# Substitutions in a minibinder against Treponema PtsN

The target is PtsN, a PTS IIA-like nitrogen-regulatory protein from Treponema.

Target sequence: MILGQVFDPKSVNISLESTDKDEVFEELVESLVAVQPGLNRAEALAAVQEREAKLSTGIGRGVAVPHGICSGVSGVKGAIGISRGGIEYDSLDKAPVRIIFMLLSGRDECEYHLQVIKRLAQILEDPSFVDIILSKTTPQDVYDTLVRFEDAVTAAV

Starting minibinder: RIPVREEDRREAIREAEELREKVKGDPKAVSIIEEIIQGFSEVEQAANFVLLKGALLWVQDAQ

Structure prediction before any mutation:
Amino acid sequence: MILGQVFDPKSVNISLESTDKDEVFEELVESLVAVQPGLNRAEALAAVQEREAKLSTGIGRGVAVPHGICSGVSGVKGAIGISRGGIEYDSLDKAPVRIIFMLLSGRDECEYHLQVIKRLAQILEDPSFVDIILSKTTPQDVYDTLVRFEDAVTAAV
Amino acid sequence: RIPVREEDRREAIREAEELREKVKGDPKAVSIIEEIIQGFSEVEQAANFVLLKGALLWVQDAQ
């Protein structure tokens, strides 16, 4: 189980108020600050913004994976944001982003970060995942769905 | 379903090989970069390619 430990129901926001990238990053950093003692919100926000500026993390089909390296994190910690109206994100396919998986990683966590990214890629190969996540109405149901899809891809090996 | 452009694949591998040389004294970093290079060689979809490029940038920034 990788994603079930990276994400937490308390850092899932099922109704983002934000309308652009920077607002989304701020909103999701606040979700992570709420559950991660020692996380510096200004450092986290800057790290995500600097990384995003190098290459958009909007990977298509309504999904983005903004991320950054932050000193207040042990391992990899994530927040999930959902915007049903969509965020203008400069995605690969130029479509709005509706699900955001934000990741903050400790400096020495490159290998773990790669494992997290690869697991997300596996889950996203299932074309039903995005629509199923968007159908959920509580943070806990979103989290439980993520774990269920992860269990399915690890069982299929 | 946007495929990876071969020019982009070659450039990504070249960049990863360059970083591998810069960190050759760190076997753990070398191993991670070699995994990313293998990923670049195998990936067919641009979405997954973008994720791998992000992982490479992450390794670079962690140095």
């Amino acid at each position: 189980m990788i994603l079930g430990q990276v994400f937490d129901p308390k850092s899932v926001n099922i109704s983002l108020e934000s309308t652009d990238k920077d607002e989304v990053f701020e909103e999701l950093v606040e979700s992570l600050v709420a559950v991660q003692p020692g996380l510096n919100r200004a450092e986290a926000l800057a790290a995500v913004q600097e990384r995003e500026a190098k290459l958009s993390t909007g990977i298509g089909r309504g999904v983005a994976v903004p991320h950054g390296i932050c000193s207040g994190v042990s391992g990899v910690k994530g927040a999930i944001g959902i915007s049903r109206g969509g965020i203008e994100y400069d995605s690969l396919d130029k479509a709005p982003v509706r699900i955001i998986f934000m990741l903050l990683s400790g400096r020495d966590e490159c290998e773990y970060h790669l494992q997290v990214i690869k697991r997300l890629a596996q889950i996203l190969e299932d074309p039903s995942f995005v629509d199923i996540i968007l159908s959920k109405t509580t943070p806990q149901d979103v989290y439980d769905t993520l774990v269920r899809f992860e269990d399915a891809v690890t069982a299929a090996v | 379903r946007i495929p990876v452009r071969e020019e982009d694949r070659r450039e990504a591998i070249r960049e990863a090989e360059e970083l591998r040389e810069k960190v050759k004294g760190d076997p753990k970093a070398v191993s991670i970069i070699e995994e990313i290079i293998q990923g670049f060689s195998e990936v067919e979809q641009a979405a997954n390619f973008v994720l791998l490029k992000g992982a490479l940038l992450w390794v670079q920034d962690a140095q």

Every structure and binding outcome here comes from computation rather than experiment.

1. The first mutant combines I2V and E35W. The binder's I2 sits in a loop against target L92 and D93, while E35, on helix 2, touches target L114 and forms a salt bridge with K118. Relative to the starting design, the pair makes a poorer predicted binder. The model finds no reliable placement for it, so contacts cannot explain the loss, and neither substitution can be singled out. The starting design remains the current lead.

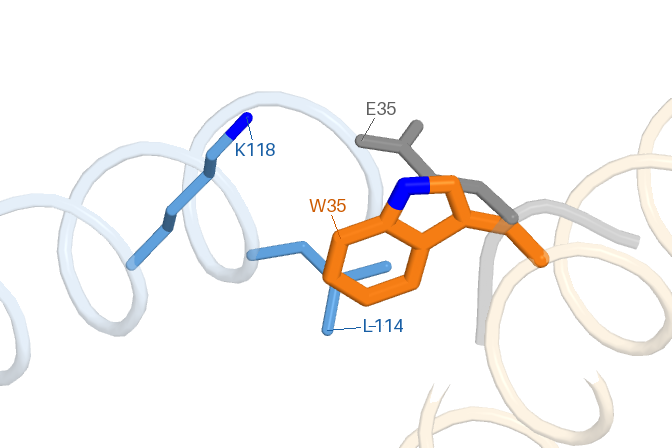
E35W beside target L114 and K118, with the old side chain in gray, the new one in orange and target residues in blue. Only one of the repeated predictions is pictured each time, with dashes for its possible hydrogen bonds; the description keeps to bonds found in a majority of the models.

2. Next come L51M and A62M, both on binder helix 3. L51 nestles among target I59, V65, I117 and A121, and A62 only grazes target I69, R107 and C110. Think of this pair as a downgrade to predicted binding. No convincing bound structure emerges, leaving it unclear which methionine is the trouble, and both are dropped.

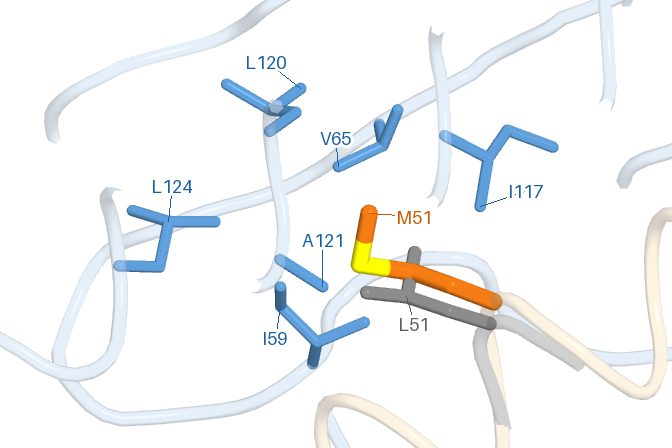
L51M among target I59, V65, I117, L120, A121 and L124.

3. I32V trims a carbon from a helix 2 side chain that rests on target C110 and E111. Swap it in and the design ends up a stronger predicted binder. Valine keeps both neighbors, while binder K28 now reaches target E111 and binder E35 gains a hydrogen bond to target Q115. The smaller side chain may let the helix settle more comfortably. This mutant becomes the current lead.

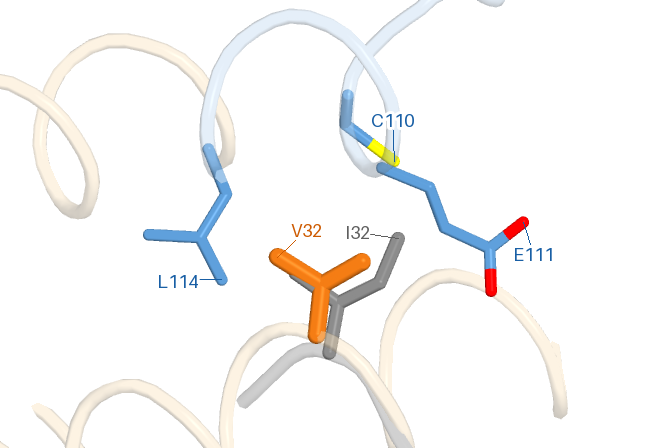
I32V beside target C110, E111 and L114.

4. S31E and E35S move an acidic side chain one turn along helix 2. S31 brushes target E111, and E35 engages target L114, Q115 and K118. This form of the binder is predicted to grip the target far less tightly than the current lead, and is set aside. It has no dependable modelled position. The new glutamate might repel target E111, or serine might be too small to cover L114, but the two effects cannot be separated.

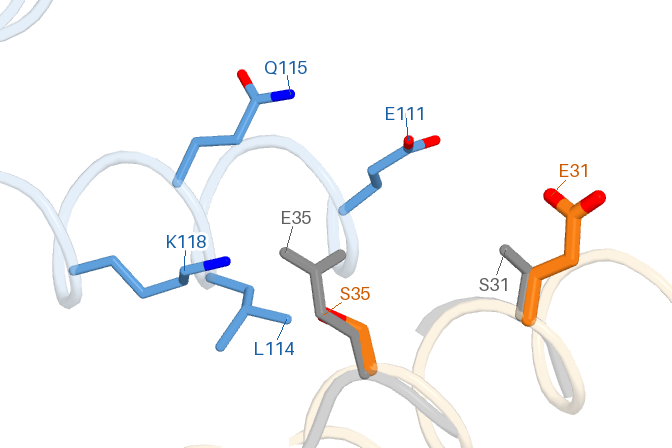
E35S and S31E with target E111, L114, Q115 and K118.

5. W58R replaces a helix 3 tryptophan that lies against target I69, S105 and H113. The resulting complex is predicted to bind far more tightly than the current lead. Arginine touches target I69, C110 and H113, and forms hydrogen bonds to S105 and the backbone of G106 and R107. Binder V59 also meets target C110, though binder K28 loses E111. The likely reason is that this target loop offers polar groups that arginine's tip can satisfy while its long stem maintains the packing. W58R joins I32V in the current lead.

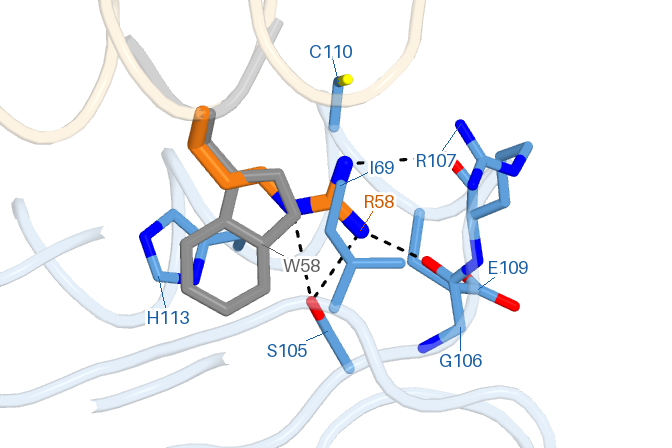
W58R with target I69, S105, G106, R107, E109, C110 and H113.

6. L51D puts aspartate in place of the helix 3 leucine that contacts target I59, V65, I117 and A121. Relative to the current lead, it makes a far poorer predicted binder, and it is discarded. The model cannot settle on a bound arrangement. Burying a charge among hydrophobic side chains probably costs aspartate its surrounding water and offers no partner in return.

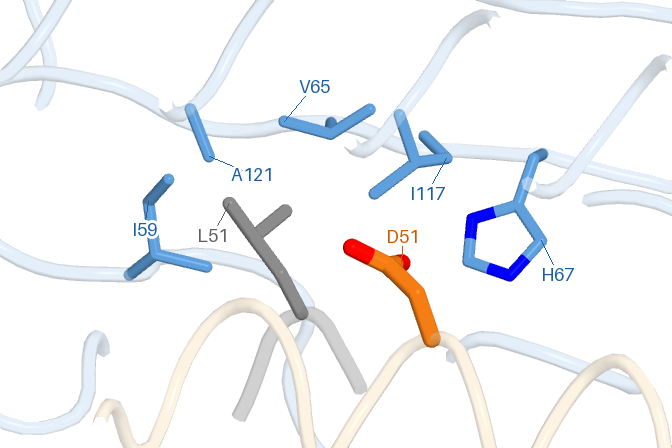
L51D with target I59, V65, H67, I117 and A121.

7. V32F brings an aromatic ring to helix 2, where valine touches target C110 and E111. Think of it as a large downgrade to computed binding. Phenylalanine keeps those contacts and adds target L114, but binder I36 loses L114 and binder L51 loses target A121. The ring seems to prop the surfaces apart, gaining a contact at the expense of packing elsewhere. The current lead keeps valine.

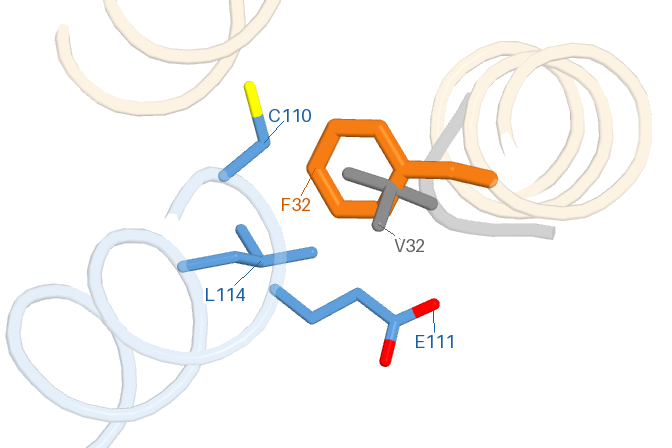
V32F beside target C110, E111 and L114.

8. A55L enlarges a helix 3 alanine that only skims target H113 and L114. Swap it in and the binder ends up much weaker by prediction, so alanine stays. There is no trustworthy complex to inspect. One plausible reading is that the light contact marks a narrow gap, with room for a methyl group but not for leucine.

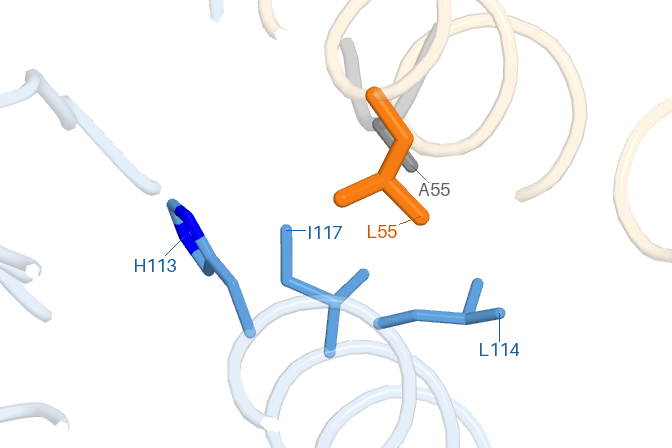
A55L facing target H113, L114 and I117.

9. This mutant pairs V32T with Q45S. V32 sits against target C110 and E111, whereas Q45, in a binder loop, has no consistent partner on the target. This form is predicted to grip the target more tightly. Threonine keeps valine's contacts and adds target L114, binder K28 returns to target E111, and binder G54 makes a backbone hydrogen bond to target H67. Threonine is about valine's size, and its hydroxyl may suit this partly polar surface, although Q45S could also contribute. Both enter the current lead.

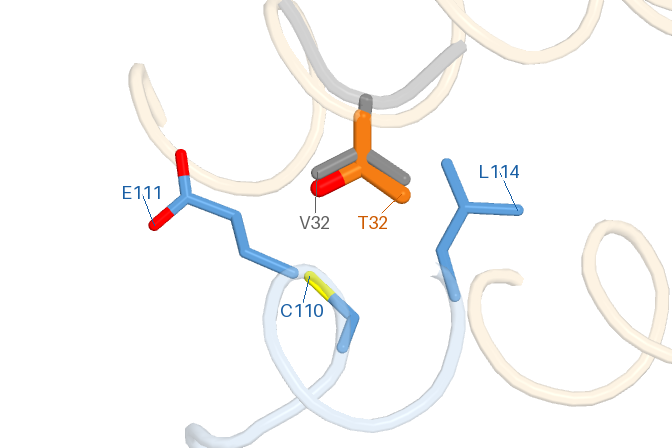
V32T beside target C110, E111 and L114.

10. T32I and A46E come together, changing the threonine against target C110, E111 and L114 and a helix 3 alanine against target L92. The modelled complex binds less tightly than the current lead. I32 lacks the L114 contact, binder K28 and G54 lose their partners, and binder E35 sits near the like charge of target E111. E46 still touches L92, and binder N48 and V50 pick up target A121 and L92, respectively. The result fits a preference for compact residues at position 32, but A46E may share the blame. Neither is kept.

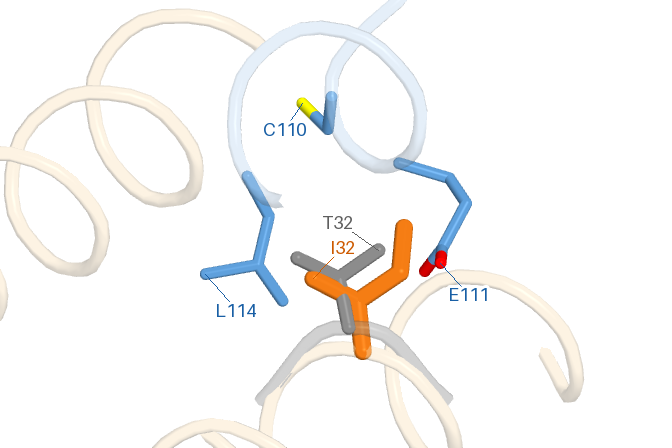
T32I beside target C110, E111 and L114.

11. A29H alters a helix 2 alanine at the fringe of target C110. Relative to the current lead, it makes a roughly equivalent predicted binder. Histidine meets C110 more fully, binder T32 trades packing against target E111 for a hydrogen bond to it, and binder V50 reaches target L92. Meanwhile, the binder's K28 contact and G54 hydrogen bond disappear, and its E35 nears the negative charge of E111. The gains and losses appear to cancel, and the current lead stands.

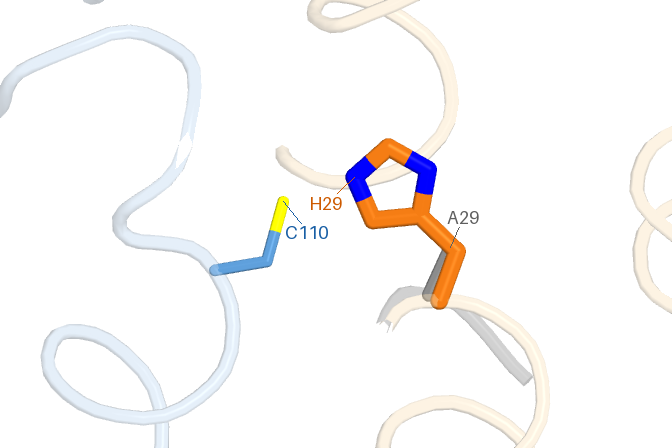
A29H next to target C110.

12. I2M and Q63S change opposite ends of the binder. In the current lead, I2 only brushes target L92 and D93, and Q63 is just within reach of target R107. Think of the pair as neutral for predicted binding. M2 and binder V50 both rest against L92, while S63 remains marginal to R107. These loop positions probably contribute little, and neither substitution is carried forward.

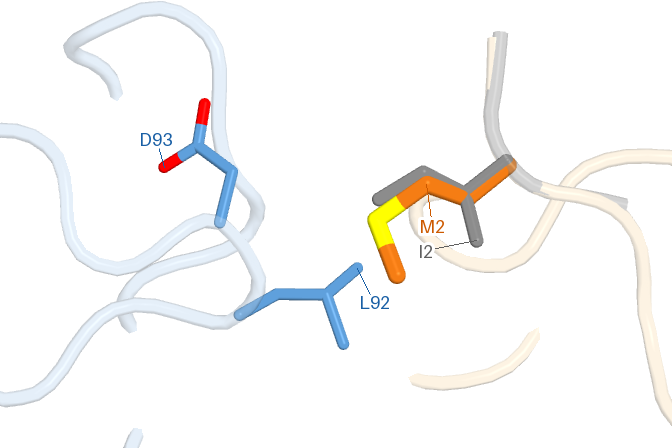
I2M near target L92 and D93.

13. E35D shortens the helix 2 glutamate that touches target L114, hydrogen-bonds to Q115 and pairs with K118. Swap it in and the design is expected to bind much like the current lead, which stays unchanged. Aspartate retains L114 but loses both the hydrogen bond and the salt bridge. Those polar links therefore seem to add little, perhaps because water competes for the same groups.

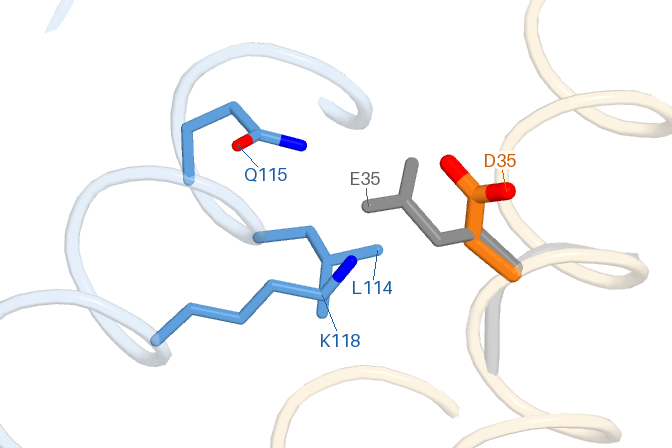
E35D with target L114, Q115 and K118.

14. Q63V places a hydrophobic side chain at the binder's last position, where glutamine grazes target R107. This form grips the target about as tightly in the prediction. Valine is just as peripheral, and the only added contact is between binder V50 and target L92. The chain end is probably too loosely engaged for its chemistry to matter much, and Q63 stays.

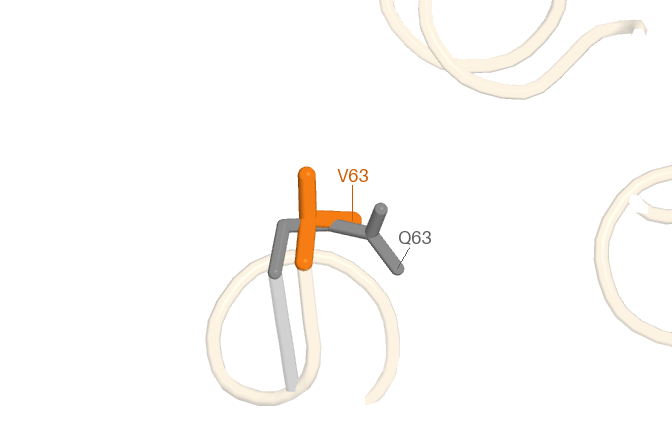
Q63V, with no target residue close enough to be drawn.

15. N48I and A62E both fall on helix 3. N48 lightly touches target A121 and E125, and A62 makes a backbone hydrogen bond to target R107. The complex is predicted to bind far less tightly than the current lead. I48 settles against A121. E62 keeps the backbone bond, touches target I69 and R107, and hydrogen-bonds to the backbone of D108, but also lies near that residue's negative charge. Binder R58 loses its bond to the R107 backbone, and binder A46 and G54 lose their partners. Repulsion and crowding at the target loop are plausible causes, though N48I cannot be cleared. Both are dropped.

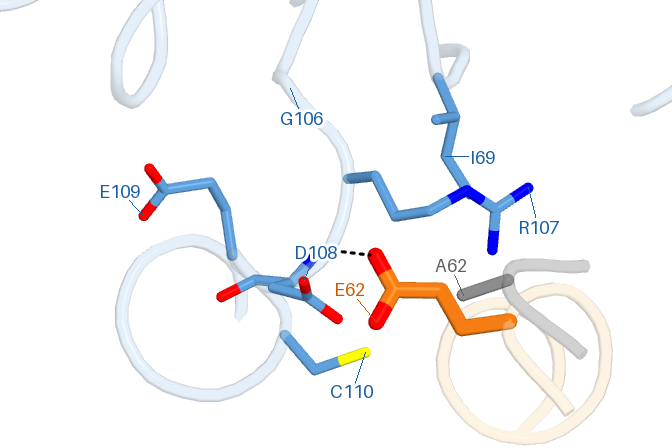
A62E with target I69, G106, R107, D108, E109 and C110.

16. A46V and L51E change the helix 3 alanine beside target L92 and the leucine among target I59, V65, I117 and A121. Relative to the current lead, they make a far poorer predicted binder, and neither is adopted. The model gives no reliable docking. By analogy with L51D, a charge in the hydrophobic patch is the likelier cause, but A46V is not tested alone.

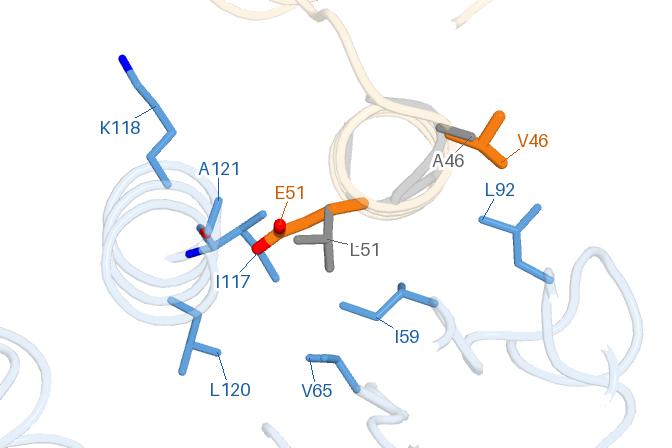
L51E and A46V, laid onto the earlier design's pose, with target I59, V65, L92, I117, K118, L120 and A121.

17. L51F offers a larger hydrophobic side chain to the same target patch of I59, V65, I117 and A121. Think of it as a downgrade to modelled binding. Phenylalanine keeps all of leucine's neighbors and reaches target L124, but binder G54 loses its hydrogen bond to target H67. The ring may nudge helix 3 out of place, suggesting that shape matters here as well as hydrophobicity. Leucine stays.

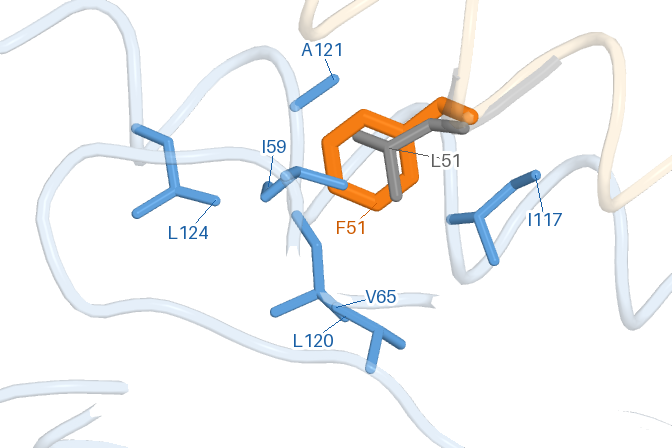
L51F among target I59, V65, I117, L120, A121 and L124.

18. A62W replaces the helix 3 alanine whose backbone bonds to target R107. Swap it in and the design ends up a far weaker predicted binder. Tryptophan lies against target R107, D108 and C110 and hydrogen-bonds to D108, and binder V50 reaches target L92. However, binder positions 58 and 62 both lose their hydrogen bonds to R107, binder G54 loses target H67, and binder L57 leaves target K54. The added bulk probably displaces the helix, and the substitution is not kept.

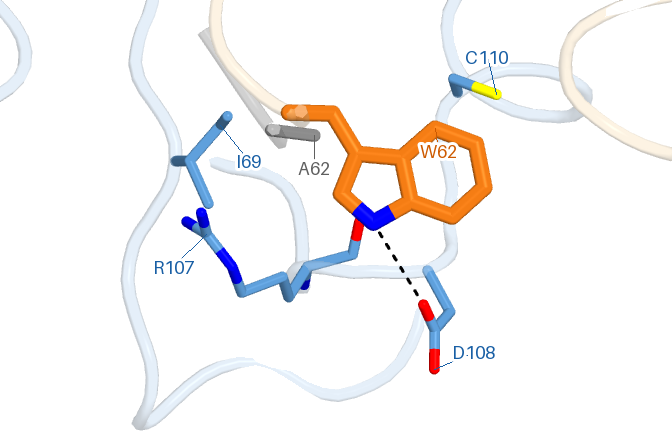
A62W with target I69, R107, D108 and C110.

The best design overall is mutant 9, which differs from the start by I32T, Q45S and W58R. It is predicted to bind far better than the starting design, and its interface is modelled with confidence.

Final sequence: RIPVREEDRREAIREAEELREKVKGDPKAVSTIEEIIQGFSEVESAANFVLLKGALLRVQDAQ

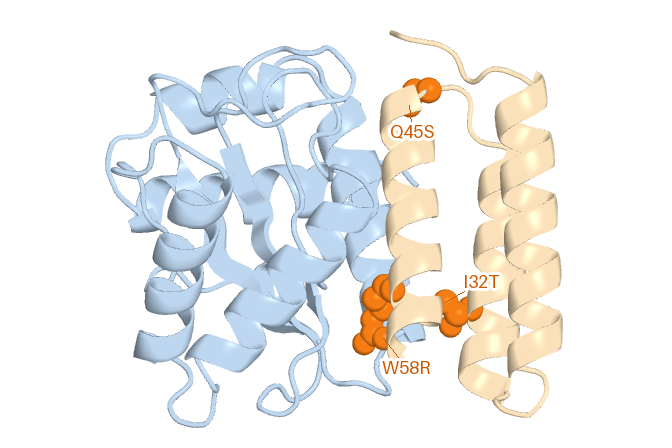
The final complex, with the target in pale blue, the binder in pale orange and the side chains that differ from the start as orange spheres.

So what does PtsN want from a binder? The predictions favor two different anchors on helix 3. One is leucine at 51, seated among target I59, V65, I117 and A121. The other is arginine at 58, donating hydrogen bonds to target S105 and the backbone of G106 and R107. Around them, binder A46, A47, V50, K53 and L57 cover a surface that includes target L92, I59 and L55. Binder D61 pairs with target K54, and binder G54 and A62 make backbone hydrogen bonds to target H67 and R107.

On helix 2, the predictions favor a compact residue at 32, facing target C110 and E111. Valine beats isoleucine, and threonine does better still when accompanied by Q45S. Binder I36 and E35 cover target L114. Aspartate serves about as well at 35 without the salt bridge, while tryptophan and serine appear there only in pairs that fare worse. Binder positions 2, 29 and 63 look more forgiving.

The predictions argue against a negative charge or an aromatic ring at binder position 51, and against bulk at 32, 55 and 62, with alanine preferred at the last two. Larger side chains at 32, 51 and 62 can add contacts of their own yet lower predicted binding, apparently by disturbing the fit of the rest of the interface.